Substitutions in a 64-Residue Minibinder Against a Bacterial Replication Initiation Protein

The target is a replication initiation protein from Pseudomonadota, a class of protein that helps start the copying of DNA. The sequence used here may represent one domain of it.

Target sequence: SLKLQKTMTITAAEYFDSFPDMGRKNAEVQLQEAIDRLWDRSIILKDDEKREEFRWIQYRAQYAKGEARAQITFSDAVMPYLTQLQGQFTRVVIKNISRLSRSYSIRIYELLQQFRSTGERIIALDDFRSMLDIEHKYQTYKSLNQQLLRPCIDELNKKSDLAVTVETIKKGRTVVALHFRFKEDKQIKMTI

The binder is a 64-residue minibinder with three helices and an extended N-terminal segment.

Starting binder sequence: MSFNFSDFSDDFSLRELLVEAAAEGGSEEGFSAFEEILNAISSDDSEDDEELIKLIVFILSNAR

The site on the target is formed mainly by helices, with strands and loops at its edges. Its nonpolar surface includes Leu38, Tyr81, Leu85, Phe89, Val92, Val93 and Ile97, together with Trp56 and the strand residues Ile10, Ile72 and Phe74. Charged residues are interspersed: Arg37, Arg41, Arg91, Lys95 and Lys137 are basic, whereas Glu14 and Glu33 are acidic. In the starting model, the binder's N-terminal segment runs past target Pro20, Val93 and Tyr138, its first helix lies along Phe89 and Val92, its second faces Tyr81 and Trp56, and its third covers Arg37, Leu38 and Ile72.

The structures and the outcomes below are all computed; no effect described here has been tested by experiment. Each variant is compared with the running best, which is at first the starting binder.

1. The thing to know about A33I + F58S is that it is predicted to leave the interaction with the target alone. In helix 2, Ile33 meets target Tyr81 just as Ala33 does. In helix 3, Phe58 covers target Ile10, Glu14, Tyr15, Ser18 and Phe19, but the small, polar Ser58 keeps only Tyr15. New contacts elsewhere, including one between binder Ile41 and target Trp56, may offset that loss. The running best is unchanged.

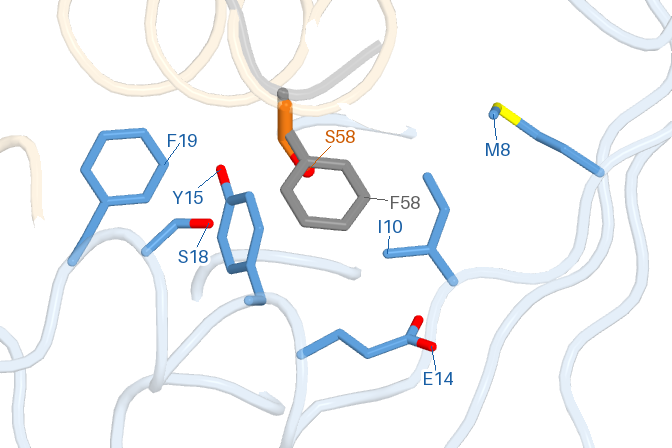
Close-up of F58S, with the old side chain in gray, the new one in orange and target residues in blue, including Ile10, Tyr15 and Phe19. These views use one predicted model apiece and draw its polar contacts as dashes; the text goes by what most predictions agree on, which may be fewer bonds.

2. Variant E20R + G25A behaves, in the model, as a binder equivalent to the running best. In helix 1, Glu20 forms a salt bridge with target Lys95 and a hydrogen bond to Asn96; Arg20 loses both and keeps only its packing against Val92. Ala25, in the following loop, gains contact with target Gln84. Losing an attraction to Lys95 would be expected to cost something, so the contacts do not fully explain the even result. The running best stays.

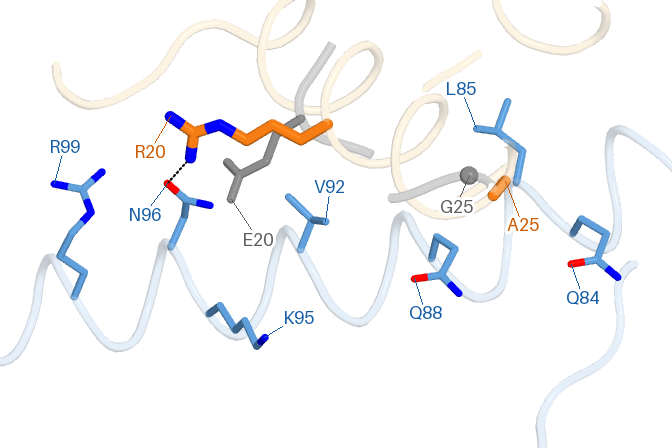
Close-up of E20R + G25A, with target residues Gln84, Gln88, Val92, Lys95 and Asn96 among those drawn.

3. When introduced into this binder, E51K + A63V is predicted to have no effect on binding to the target. Glu51, in helix 3, pairs with target Arg37 but sits near the like-charged Glu33. Lys51 reverses the arrangement, giving up Arg37 and forming a salt bridge with Glu33. Val63, near the C-terminus, keeps target Leu2, Lys3 and Gln86 but loses Leu4. One salt bridge probably stands in for the other. The running best is retained.

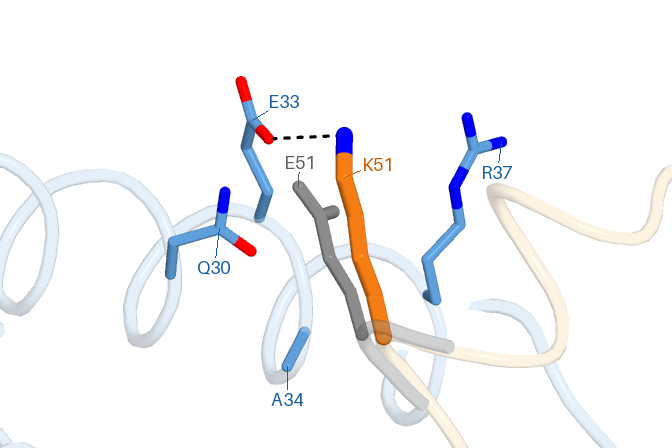
Close-up of E51K, with target residues Gln30, Glu33, Ala34 and Arg37.

4. Swapping in D7E is expected to leave the binder an equally good binder of the target. Asp7, in the N-terminal segment, hydrogen-bonds to the backbone of target Tyr138 and to Gln147. The longer Glu7 keeps the Tyr138 bond, loses Gln147 and packs against Lys137. The negative charge is conserved, which probably helps to explain the small effect. The running best does not change.

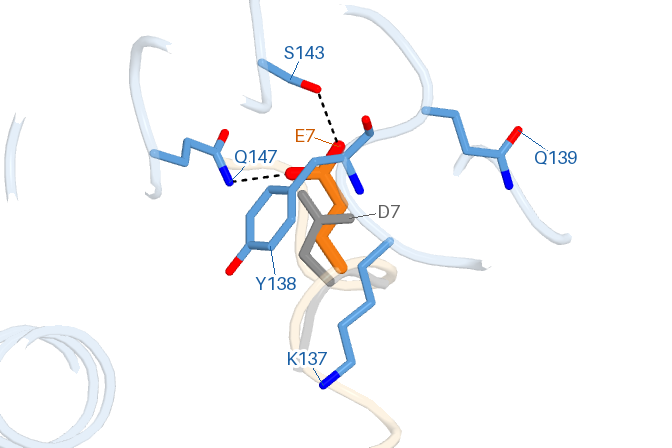
Close-up of D7E, with target residues Lys137, Tyr138, Gln139, Ser143 and Gln147.

5. E29L + F34A — predicted call: no difference. Both positions are in helix 2. Residue 29 has no steady contact with the target before or after the change. Phe34 packs against target Gln84, Leu85 and Gln88, whereas Ala34 reaches only Leu85. The aromatic ring therefore seems to contribute little here, perhaps because two of its three neighbours are polar. The variant is not carried forward.

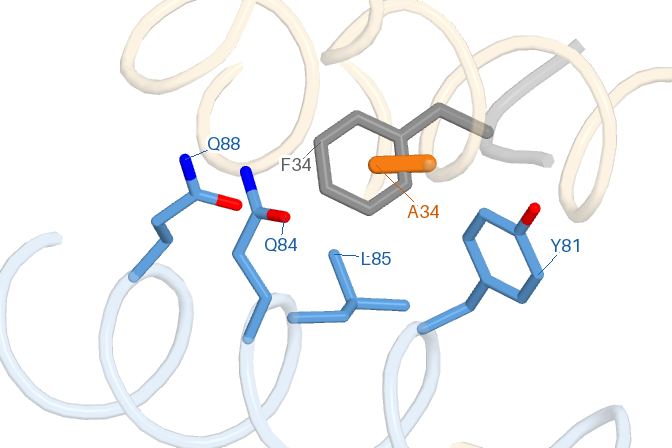
Close-up of F34A, with target residues Tyr81, Gln84, Leu85 and Gln88.

6. The thing to know about L17M is that it is predicted to leave the interaction with the target alone. Leu17, in helix 1, packs against target Phe89 and Asn96; Met17 turns instead to Val92 and Val93. Both side chains are nonpolar and similar in size, so one set of contacts plausibly replaces the other. The running best stands.

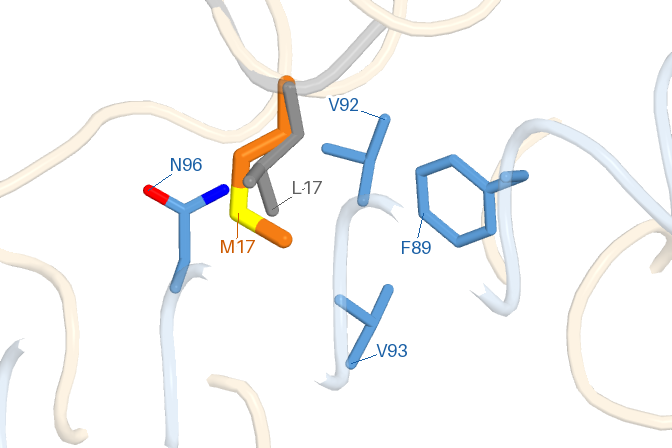
Close-up of L17M, with target residues Phe89, Val92, Val93 and Asn96.

7. Variant A21L + E51N behaves, by prediction, as a binder equivalent to the running best. In helix 1, Leu21 adds target Leu85 to the contacts Ala21 has with Gln88 and Phe89, but the backbone hydrogen bond to Gln88 is lost. In helix 3, Asn51 gives up both the salt bridge with target Arg37 and the unfavourable closeness to Glu33. Binder Asp49 now pairs with Arg37, which may compensate. The running best is kept.

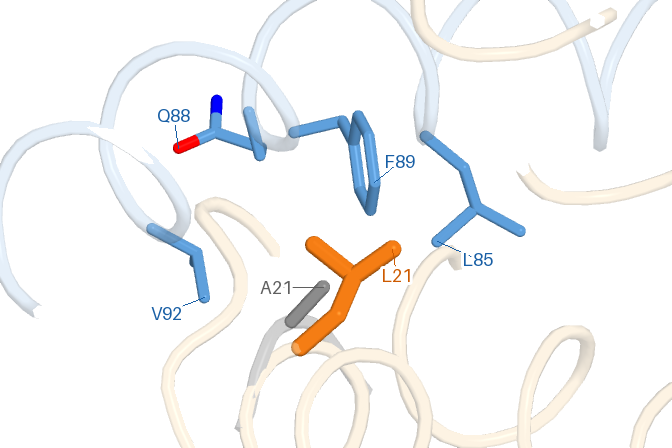
Close-up of A21L, with target residues Leu85, Gln88, Phe89 and Val92.

8. When introduced into this binder, M1V + L55V is predicted to have no effect on binding to the target. Residue 1 has no steady contact with the target in either form. Leu55, in helix 3, packs against target Ala34, Ile35 and Leu38; the shorter Val55 keeps Ala34, gains Tyr15 and loses the other two. The backbone hydrogen bond from position 55 to Tyr15 survives, which may limit the cost. The running best is as before.

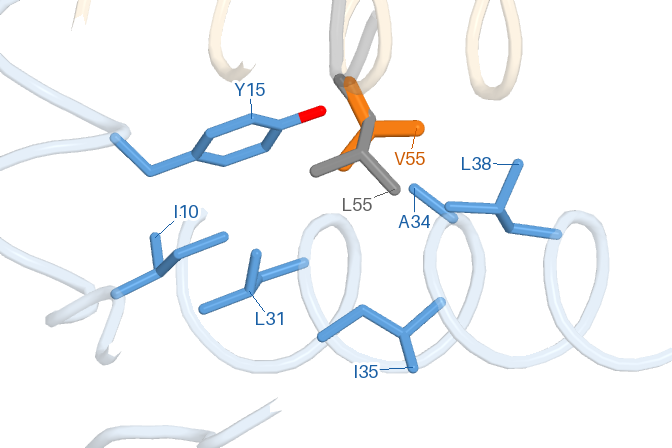
Close-up of L55V, with target residues Tyr15, Ala34, Ile35 and Leu38 among those drawn.

9. Swapping in G30M + A40S is predicted to leave the binder a stronger binder of the target. Both substitutions are in helix 2. Gly30 hardly meets the target, whereas Met30 packs against Tyr81 and Gln84. Ser40 keeps the backbone hydrogen bond to target Arg41 and adds packing on Ile43 and a hydrogen bond to Trp56. Added nonpolar surface and added polar contact could each contribute, but the pair is not separated. This variant becomes the running best.

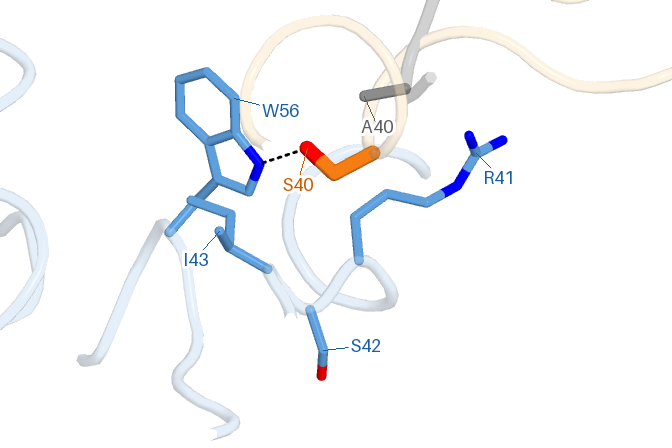
Close-up of A40S, with target residues Arg41, Ser42, Ile43 and Trp56.

10. F34Q — predicted call: better. In the running best, Phe34 packs against target Tyr81, Gln84, Leu85 and Gln88. Gln34 keeps Leu85 and forms hydrogen bonds to the backbone of Tyr81 and to Gln88. As the only substitution made, it accounts for the predicted gain. The likely reason is that a polar side chain can bond with these polar partners, which neither Phe nor Ala can do. The variant is carried forward as the running best.

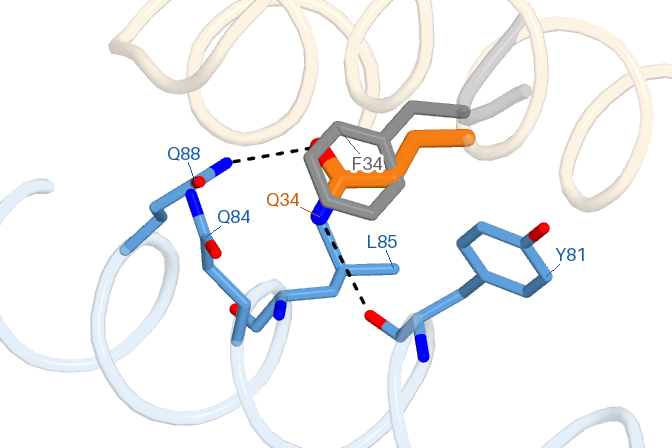
Close-up of F34Q, with target residues Tyr81, Gln84, Leu85 and Gln88.

11. The thing to know about F12L + E24K is that it is predicted to weaken the interaction with the target. Both positions are in helix 1. Phe12 touches target Asn96 and Leu100, and the smaller Leu12 loses Leu100. Lys24 keeps Glu24's packing on Gln88 and Val92 but brings a positive charge close to Lys95. That repulsion is a plausible contributor, although the two substitutions cannot be told apart. The running best is retained.

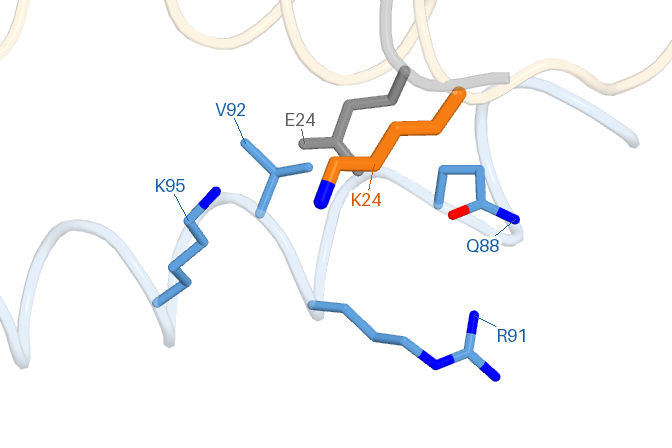
Close-up of E24K, with target residues Gln88, Arg91, Val92 and Lys95.

12. Variant I37L + A63T behaves, in the model, as a binder equivalent to the running best. In helix 2, Leu37 keeps all of Ile37's contacts, with target Ile43, Trp56, Val78 and Tyr81. Near the C-terminus, Thr63 loses Lys3 and Gln86 and only grazes Leu2. Leu and Ile are nonpolar and equal in size, which fits the unchanged packing at position 37. The running best does not move.

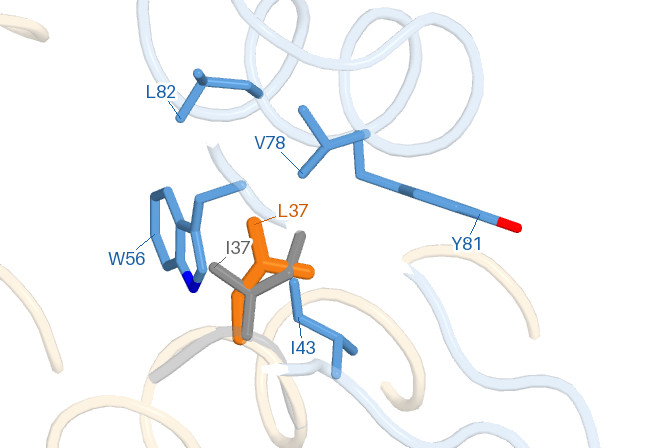
Close-up of I37L, with target residues Ile43, Trp56, Val78, Tyr81 and Leu82.

13. When introduced into this binder, N4D + G25A is predicted to improve binding to the target. In the N-terminal segment, Asn4 packs only on target Pro20. Asp4 adds Tyr138 and Ser143, with a hydrogen bond to Ser143 and a backbone hydrogen bond to Gln147. Ala25, like Gly25, makes only slight contact. The contacts point to Asp4 as the likelier source of the gain, but N4D is not tested alone. This variant is the new running best.

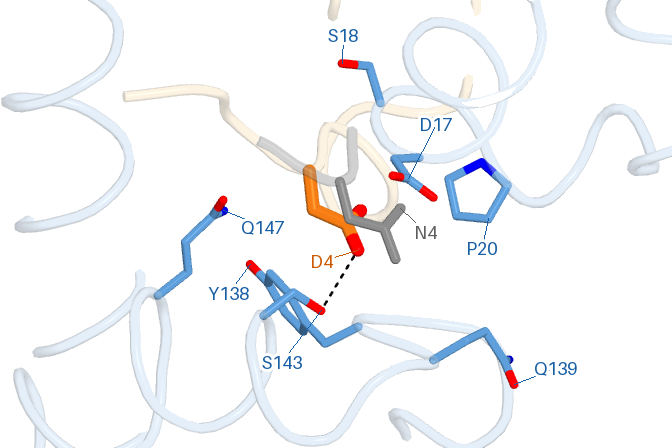
Close-up of N4D, with target residues Pro20, Tyr138, Ser143 and Gln147 among those drawn.

14. Swapping in S32K + E51Q is expected to leave the binder an equally good binder of the target. Residue 32, in helix 2, has no steady contact with the target in either form. In helix 3, Gln51 replaces Glu51's salt bridge to target Arg37 with hydrogen bonds to both Arg37 and Glu33. Losing the charge attraction may be balanced by losing the repulsion from Glu33. The running best remains in place.

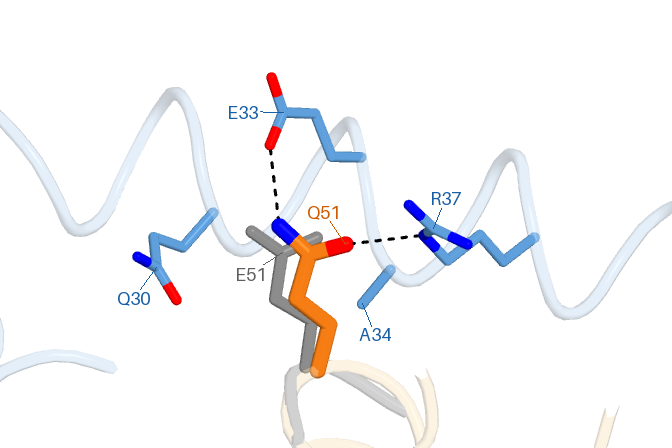
Close-up of E51Q, with target residues Gln30, Glu33, Ala34 and Arg37.

15. F3V — predicted call: no difference. Phe3, in the N-terminal segment, packs against target Val93, Ile94 and Ile97. The smaller Val3 keeps only Val93, though the backbone hydrogen bond to Ser18 persists. Some contacts made by neighbouring binder residues also disappear, so the contacts alone would suggest a loss; why none is predicted is unclear. The running best is unaltered.

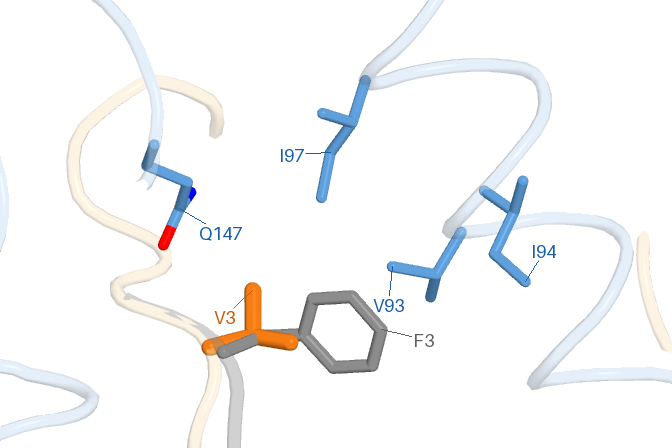
Close-up of F3V, with target residues Val93, Ile94, Ile97 and Gln147.

16. The thing to know about I41V + N62K is that it is predicted to leave the interaction with the target alone. In helix 2, Val41 still packs on target Trp56 but loses the backbone hydrogen bond to Arg41. Near the C-terminus, Lys62 packs on Met8 and forms a salt bridge with Glu14. That attraction between opposite charges may offset what is lost. The running best is kept.

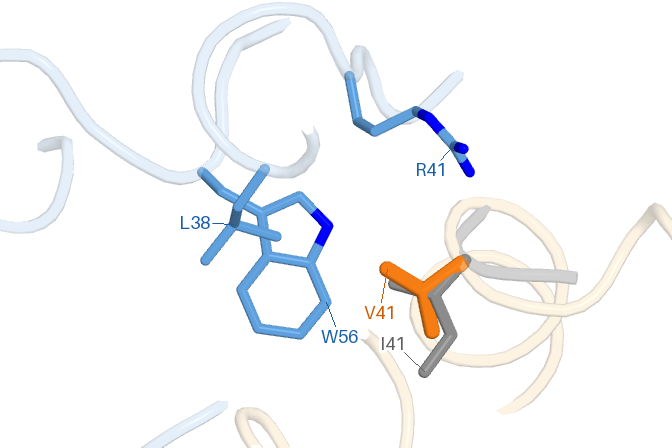
Close-up of I41V, with target residues Leu38, Arg41 and Trp56.

The best design overall is therefore the variant reached with N4D + G25A, which also carries G30M, A40S and F34Q. It is predicted to be a far better binder than the starting design, and its interface is modelled with confidence.

Final binder sequence: MSFDFSDFSDDFSLRELLVEAAAEAGSEEMFSAQEEILNSISSDDSEDDEELIKLIVFILSNAR

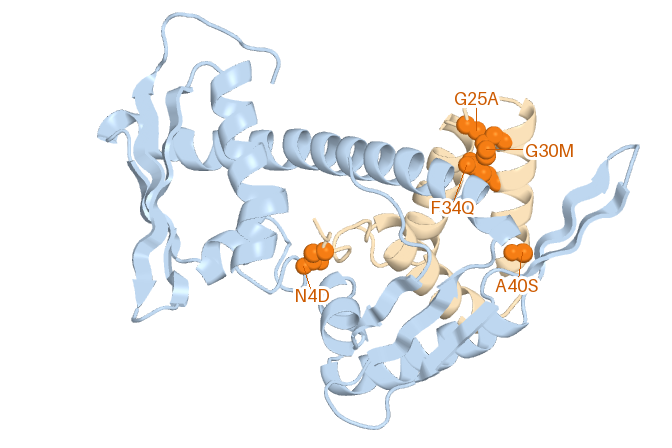
The whole final complex, with the target in pale blue, the binder in pale orange and the side chains that differ from the start as orange spheres.

What this target wants from a binder can be stated only as what the predictions favour. The clearest lesson is at binder position 34, beside target Tyr81, Leu85 and Gln88. Phe and Ala appear interchangeable there, the latter tested alongside E29L, while Gln, tested alone, is preferred. A side chain able to hydrogen-bond suits this spot better than added nonpolar bulk.

Elsewhere in helix 2, the predictions favour Met30 against Tyr81 and Gln84 together with Ser40 beside Ile43 and Trp56, with the credit shared between them. Position 37 needs a nonpolar side chain, and Ile and Leu serve equally. At the N-terminus, Asp4 near Ser143 and Gln147 is favoured, though it arrives with G25A, and an acidic residue suits position 7.

In helix 1, nonpolar residues at positions 17 and 18 cover Phe89 and its surroundings. In helix 3, Leu52, Leu55, Ile59 and Leu60 supply much of the nonpolar contact; of these, only position 55 is varied, and it accepts Val. Position 51 is permissive, since Glu, Lys, Asn and Gln all give similar predictions.

The main thing to avoid is Lys24 combined with Leu12, the only pairing predicted to do harm. Positive charge near Lys95 deserves caution rather than a ban, because Arg20 is tolerated alongside G25A. Finally, a longer list of contacts is not a reliable guide: several variants lose contacts without any predicted loss of binding.